# Tuning a nanobody against an LprI domain protein

The starting design is a 123-residue nanobody (VHH) for which the prediction finds no settled position on the target, a lysozyme inhibitor LprI N-terminal domain-containing protein from *Kingella denitrificans*.

Target, possibly one domain of the protein: MKKYFISMMLLPALAMADGGELARCEQTFRDNMDIMAFPMYCTQNPTTPAQDAALQRHLEALNRCEAFAKRLPQTQYNQMMARLDAYVKPAALKVRALSDRPQEFQQYCTEQLGKAARLLQKY

Starting nanobody: QVQLQESGGGLVQAGDSLRLSCAASGRYASAFSMGWFRQAPGKEREFVAASGGRTSYGDSVKGRFTISRNNAKNTVYLQMNSLKPEDTAVYYCVAWLRFRFGGNYEEDDFDYWGQGTQVTVSS

All structures and effects here come from computed models and comparisons between them, not from measurement. Residues are numbered sequentially along each chain, not by an antibody scheme. Each mutant is built from and compared with the parent, the best design up to that point.

## 1. A31G/G53A

What happens when the binder loses a methyl group in CDR1 and gains one in CDR2?

A31G/G53A comes out far ahead in the prediction and becomes the parent. The nanobody now has a defined position: the backbone of G31 hydrogen-bonds to target N32, while A53 rests against target A69, K70 and Y77. Glycine may let CDR1 approach closely and alanine may fill a shallow hollow, but neither change is tested alone.

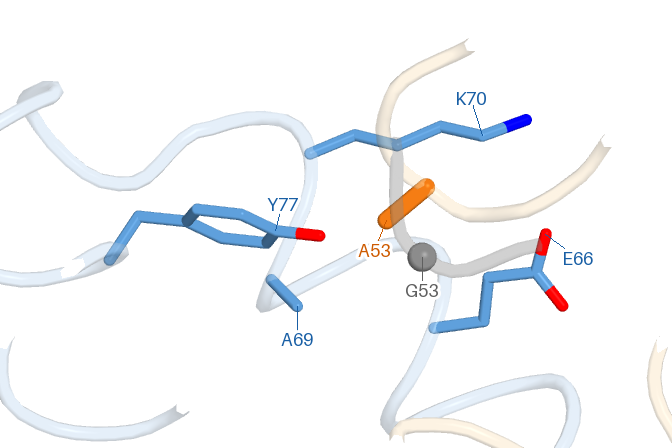
G53A beside target E66, A69, K70 and Y77, with the old side chain gray, the new one orange and target residues blue. Here and below, any dashes link polar atoms that lie close in one sampled model; a bond that most other predictions lack is treated as absent in the text.

## 2. F99G

How does removing an aromatic ring from CDR3 affect the design?

F99G is predicted to be beneficial and is carried forward. F99 lies against target F29, E66, A69 and M81, whereas glycine only grazes F29, M33, M81 and L84. Meanwhile, binder A53 reaches target E66, and the backbone of binder R98 gains a hydrogen bond to target N32. The ring may have kept the neighboring residues from seating well.

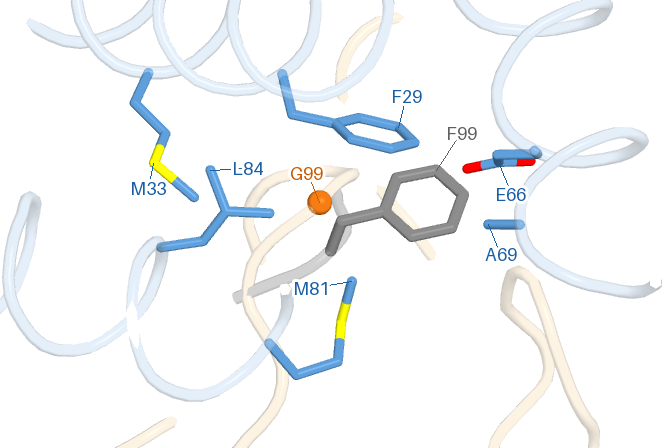
F99G with target F29, M33, E66, A69, M81 and L84.

## 3. E106D

What follows from shortening an acidic side chain in CDR3?

The predicted effect is neutral, so the parent stays. Neither glutamate nor aspartate holds a steady contact with the target, and the charge is preserved. Binder R27 loses its contact with target L55 at no evident cost.

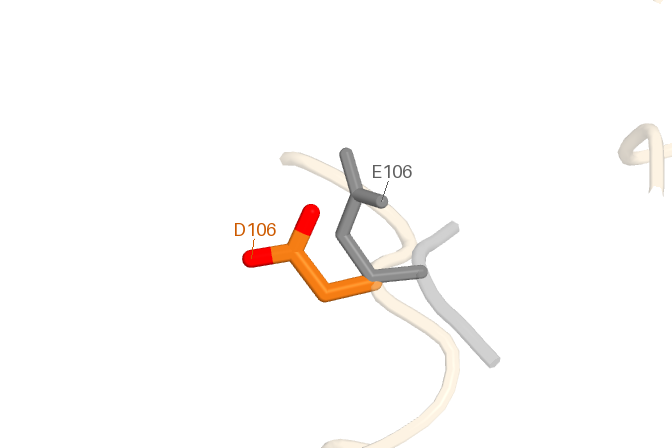
E106D, with no target residue near enough to be drawn.

## 4. D109N

How does the design respond when a CDR3 carboxylate becomes an amide?

D109N is predicted to be neutral and is not adopted. Binder D109 forms a salt bridge with target K89, while asparagine finds no lasting partner. Binder R27 also stops resting against target T47. The bridge appears to contribute little, as is common for ion pairs exposed to water.

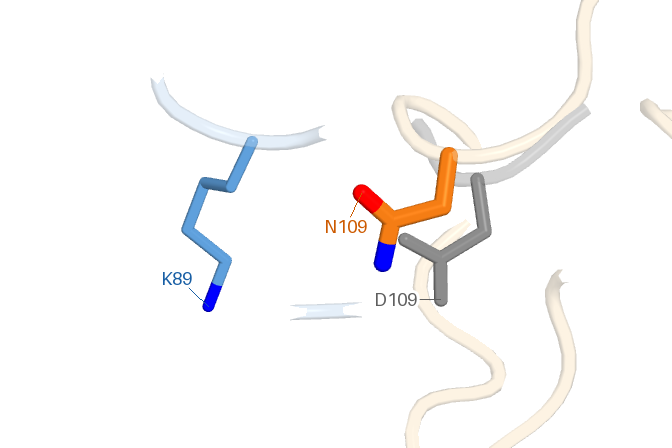
D109N and target K89.

## 5. F32Y/F101P

What if one phenylalanine gains a hydroxyl in CDR1 and another becomes proline in CDR3?

This mutant comes out behind in the prediction and is set aside. Binder F32 lies against target M36 and M40; tyrosine keeps M40 and hydrogen-bonds to the M36 backbone. P101 retains the contact with target M81. Elsewhere, binder R27 loses target L55 and binder L97 loses target M40. Looser nonpolar packing may be responsible, but the cost cannot be assigned to either change.

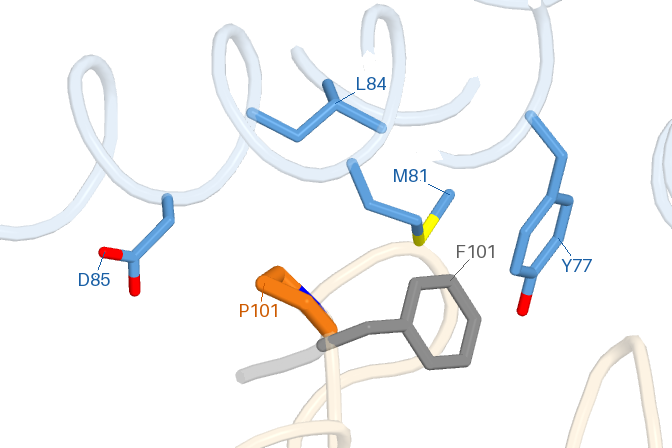
F101P near target Y77, M81, L84 and D85.

## 6. R54D

What does reversing a charge in CDR2 do?

R54D is predicted to be strongly deleterious, and the parent is kept. Binder R54 hydrogen-bonds to target Q74 and to the backbones of A69, K70 and L72, while lying along K70 and Y77. Aspartate merely brushes K70 and Y77. Binder R27, Y28 and F32 also lose contacts, although L97 gains target A37.

Arginine probably suits this spot because it can reach and donate hydrogen bonds to the backbone carbonyls where a target helix ends. A short, negative side chain cannot do that.

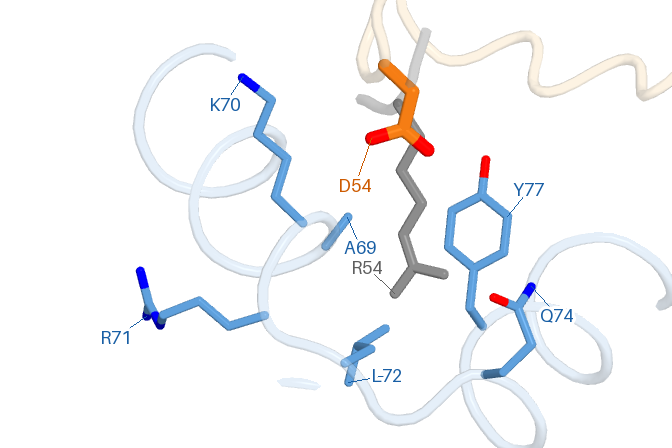
R54D among target A69, K70, L72, Q74 and Y77.

## 7. S30F/R54Y

How do aromatic rings fare at these CDR1 and CDR2 positions?

The pair falls far behind in the prediction and is dropped. In the parent, binder S30 touches target L59 and R54 holds its hydrogen-bond network; the mutant has no reliable placement at all. Tyrosine is unlikely to reproduce arginine's bonds, and phenylalanine may crowd L59. Either change, or both, could be the cause.

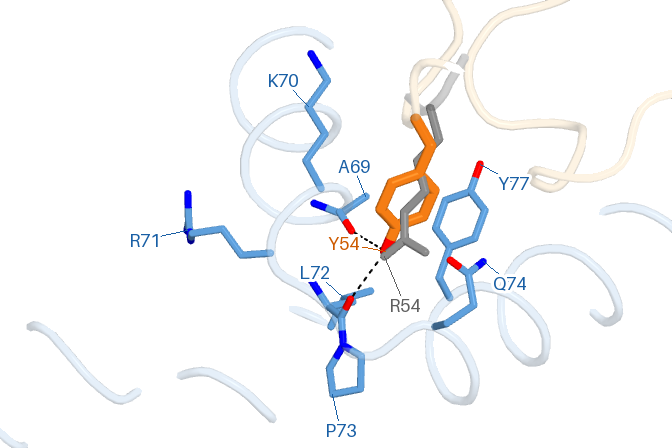
R54Y with target A69, K70, L72, Q74 and Y77.

## 8. F101L

What is the effect of trading a CDR3 ring for a branched aliphatic side chain?

F101L comes out level in the prediction, leaving the parent in place. Leucine only skims target M81, against which phenylalanine sits firmly. Binder Q1 gains a hydrogen bond to the backbone of target P39, and binder R27 loses its nonpolar contact with target T47. The ring at 101 seems dispensable.

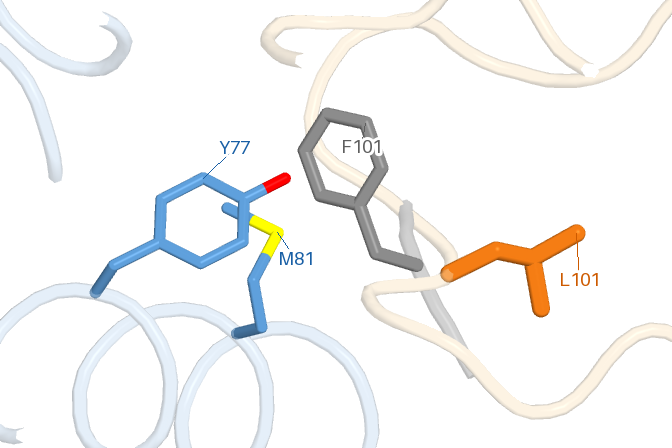
F101L beside target Y77 and M81.

## 9. R27K/F101M

What happens with lysine in CDR1 and methionine in CDR3?

These changes together are predicted to be neutral and are not retained. Like arginine, binder K27 hydrogen-bonds to target T47, forms a salt bridge with D52 and leans on L55, though it no longer lies against T47. M101 makes only glancing contact with target M81 and D85. A long, positive side chain appears sufficient at 27.

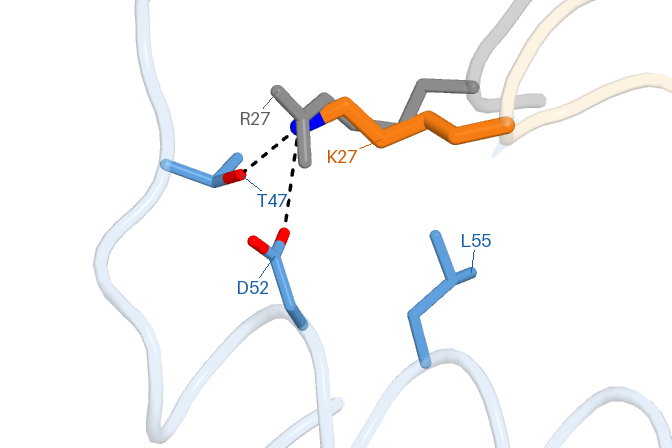
R27K with target T47, D52 and L55.

## 10. S30T/Y112P

How does the design take an added methyl group in CDR1 and a proline at the end of CDR3?

The prediction puts this mutant far behind, so it is discarded. T30 still touches target L59, and P112 replaces tyrosine against target M40, but the nanobody shifts on the target. Binder R27 loses its hydrogen bond to target T47 and its contact with L55, and binder Y28 leaves target P39. Proline might distort the loop's base or threonine might displace CDR1; this mutant cannot distinguish them.

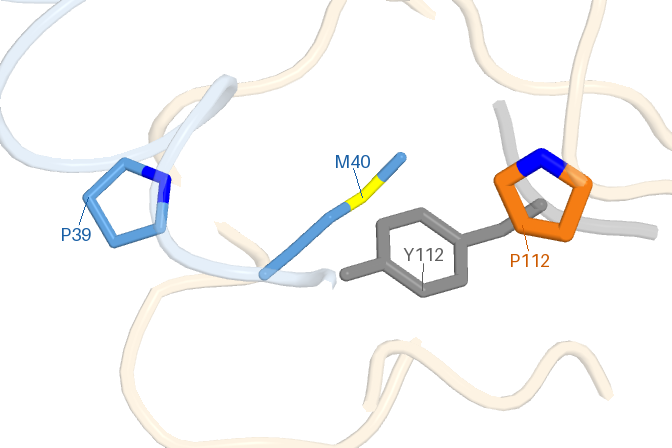
Y112P next to target P39 and M40.

## 11. F32M/R98M

What if methionine replaces both a CDR1 ring and a CDR3 arginine?

The combination is predicted to be deleterious and is not kept. Binder M32 gives up phenylalanine's contacts with target M36 and M40. M98 lies against target L62 and E66 but lacks arginine's salt bridge to E66, hydrogen bond to N63 and backbone bond to N32. Other losses include the salt bridge from binder R100 to target D85. Both positions lose well-matched chemistry, so either could account for the decline.

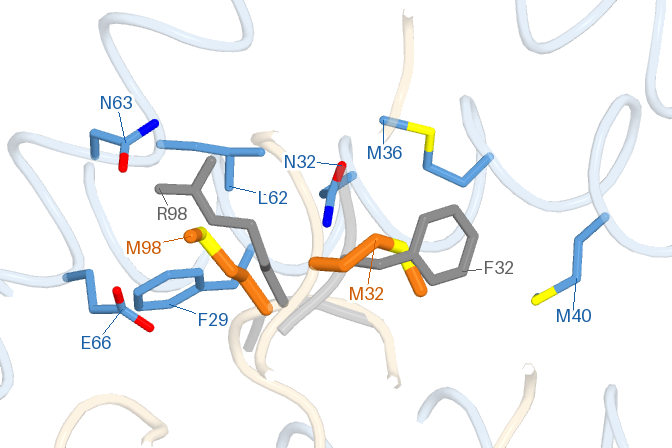
R98M and F32M with target N32, M36, M40, L62, N63 and E66.

## 12. G31P/R54Q

What comes of placing proline in CDR1 and glutamine in CDR2?

The predicted effect is severely deleterious, and the parent stands. The model no longer settles on a binding position. Proline restricts the backbone and has no amide hydrogen, which could disrupt the bond from binder G31 to target N32. Glutamine is shorter than arginine and uncharged, so it may not sustain the bonds around target A69 to Q74. Their separate effects are unknown.

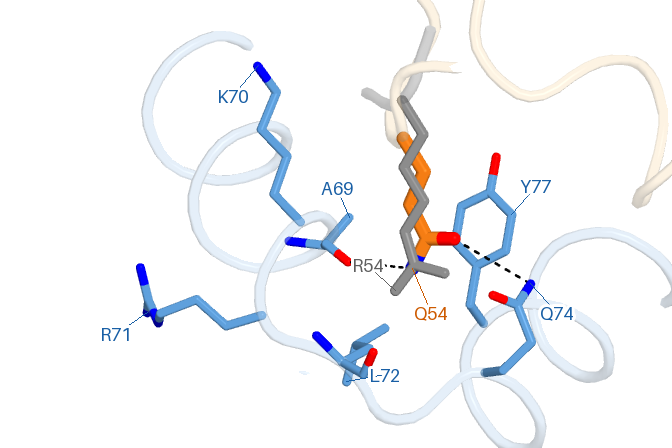
R54Q near target A69, K70, L72, Q74 and Y77.

## 13. S30T/G31P/L97Y/D109T

How do these changes across CDR1 and CDR3 play out together?

This mutant lands far behind in the prediction and is left aside. It has no dependable placement, so its contacts cannot be compared with the parent's. There, binder L97 nestles among target M33, M36 and M40, where tyrosine may be too bulky. S30T and G31P each appear in another mutant that falls far behind, making them suspects too. D109T removes a salt bridge that seems expendable in mutant 4.

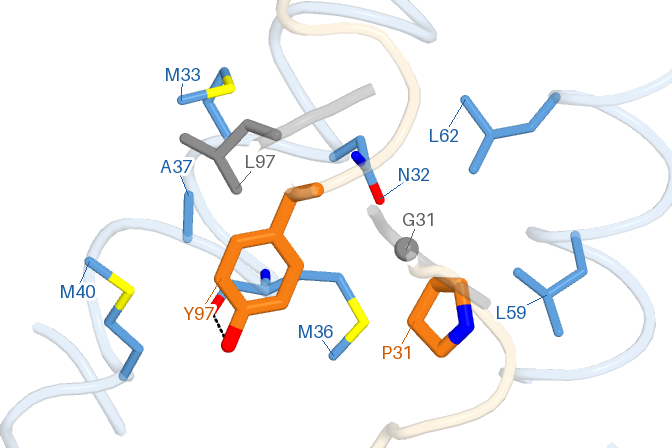
L97Y and G31P with target N32, M33, M36, M40, L59 and L62.

## 14. A53S/D111N

What results from a hydroxyl in CDR2 and one less negative charge in CDR3?

The mutant is predicted to be neutral and does not replace the parent. Binder S53 leans on target Y77 instead of E66, and N111 has only a faint version of aspartate's contact with target M40. Gains and losses elsewhere may cancel: for example, binder Y28 gains a hydrogen bond to target Q44, while binder L97 trades target M40 for A37.

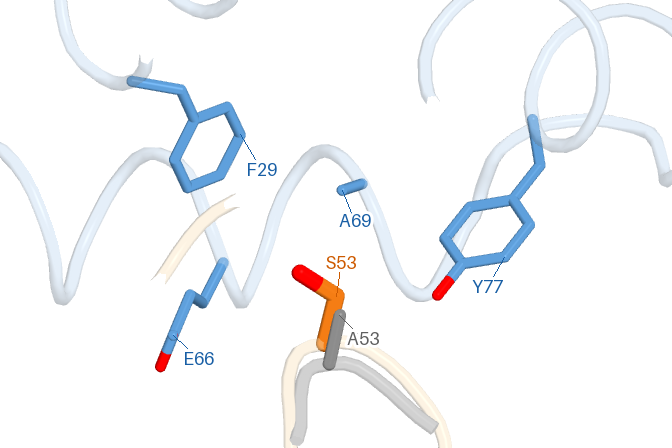
A53S among target F29, E66, A69 and Y77.

## 15. A53F

How does a large ring fare at the same CDR2 position?

A53F comes out behind in the prediction, so alanine stays. Phenylalanine extends the contact with target E66 to F29, A69, Y77 and M81, but neighboring binder R54 loses its hydrogen bond to the backbone of target A69. The added bulk may nudge that arginine out of place. As with F99, a ring in this part of the target makes contacts without improving the prediction.

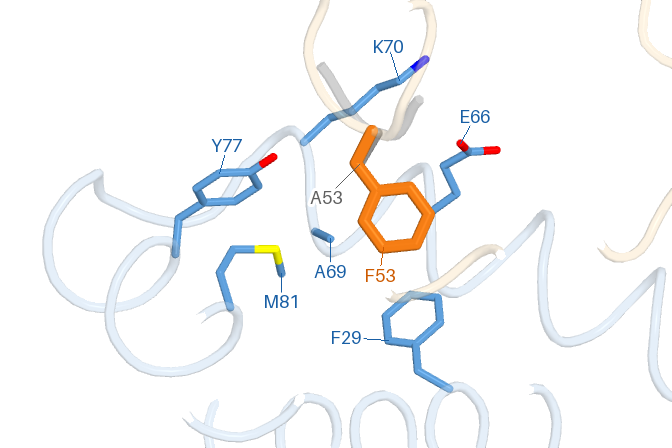
A53F with target F29, E66, A69, K70, Y77 and M81.

## 16. S30G/F32Y/F101P/D109N

What happens when a CDR1 glycine joins the changes from mutants 4 and 5?

The set is predicted to be beneficial and becomes the parent. Binder G30 only lightly meets target L59 and L62, Y32 lies against M36 and M40, and P101 keeps M81. N109 again gives up the salt bridge to target K89. Binder framework residue N71 now rests against target N63 and hydrogen-bonds to it.

F32Y/F101P is deleterious in the earlier prediction and D109N is neutral, so context matters. Removing the serine side chain may let the nanobody settle closer, but S30G is never tested alone.

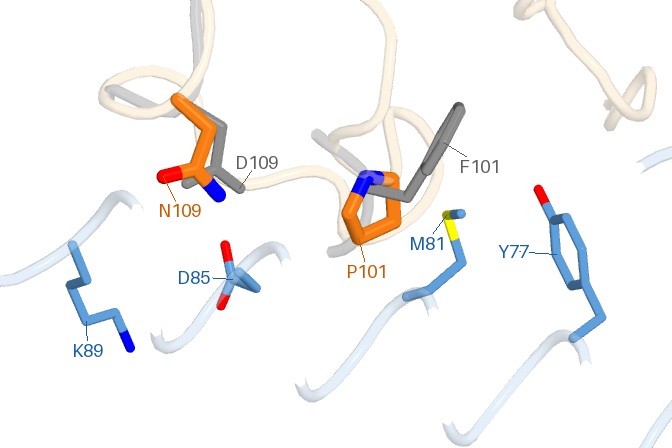
F101P and D109N with target Y77, M81, D85 and K89.

## What this target wants from a binder

The best design overall is mutant 16, carrying S30G/A31G/F32Y/G53A/F99G/F101P/D109N. It comes out far ahead of the start in the prediction, with a confidently modelled interface.

Final nanobody: QVQLQESGGGLVQAGDSLRLSCAASGRYAGGYSMGWFRQAPGKEREFVAASGARTSYGDSVKGRFTISRNNAKNTVYLQMNSLKPEDTAVYYCVAWLRGRPGGNYEEDNFDYWGQGTQVTVSS

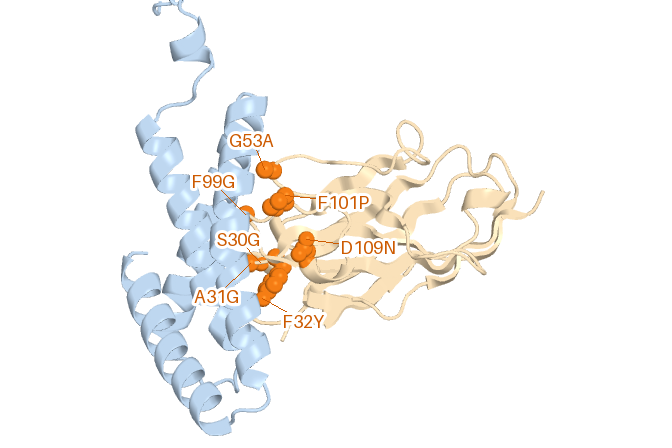
The whole final complex, with the target pale blue, the binder pale orange and side chains that differ from the start shown as orange spheres.

The predictions favor long, positive side chains around this largely helical site. The clearest case is binder R54, which bonds to the target backbone at A69, K70 and L72 and to Q74. Binder R98 engages target N32, N63 and E66, and R100 pairs with D85. Arginine or lysine at 27 meets target T47 and D52.

The methionine-rich patch of target M33, M36 and M40 takes nonpolar surfaces, supplied by binder Y28, L97 and an aromatic ring at 32. Small residues are favored nearby: glycine at 30, 31 and 99, and alanine or serine at 53. Binder positions 101, 106 and 109 appear more tolerant.

The predictions argue against replacing R54 and against bulky rings at 53 or 99. With less certainty, because these changes are only tested in combinations, they also disfavor larger residues at 30, proline at 31 or 112, tyrosine at 97 and methionine at 32 or 98.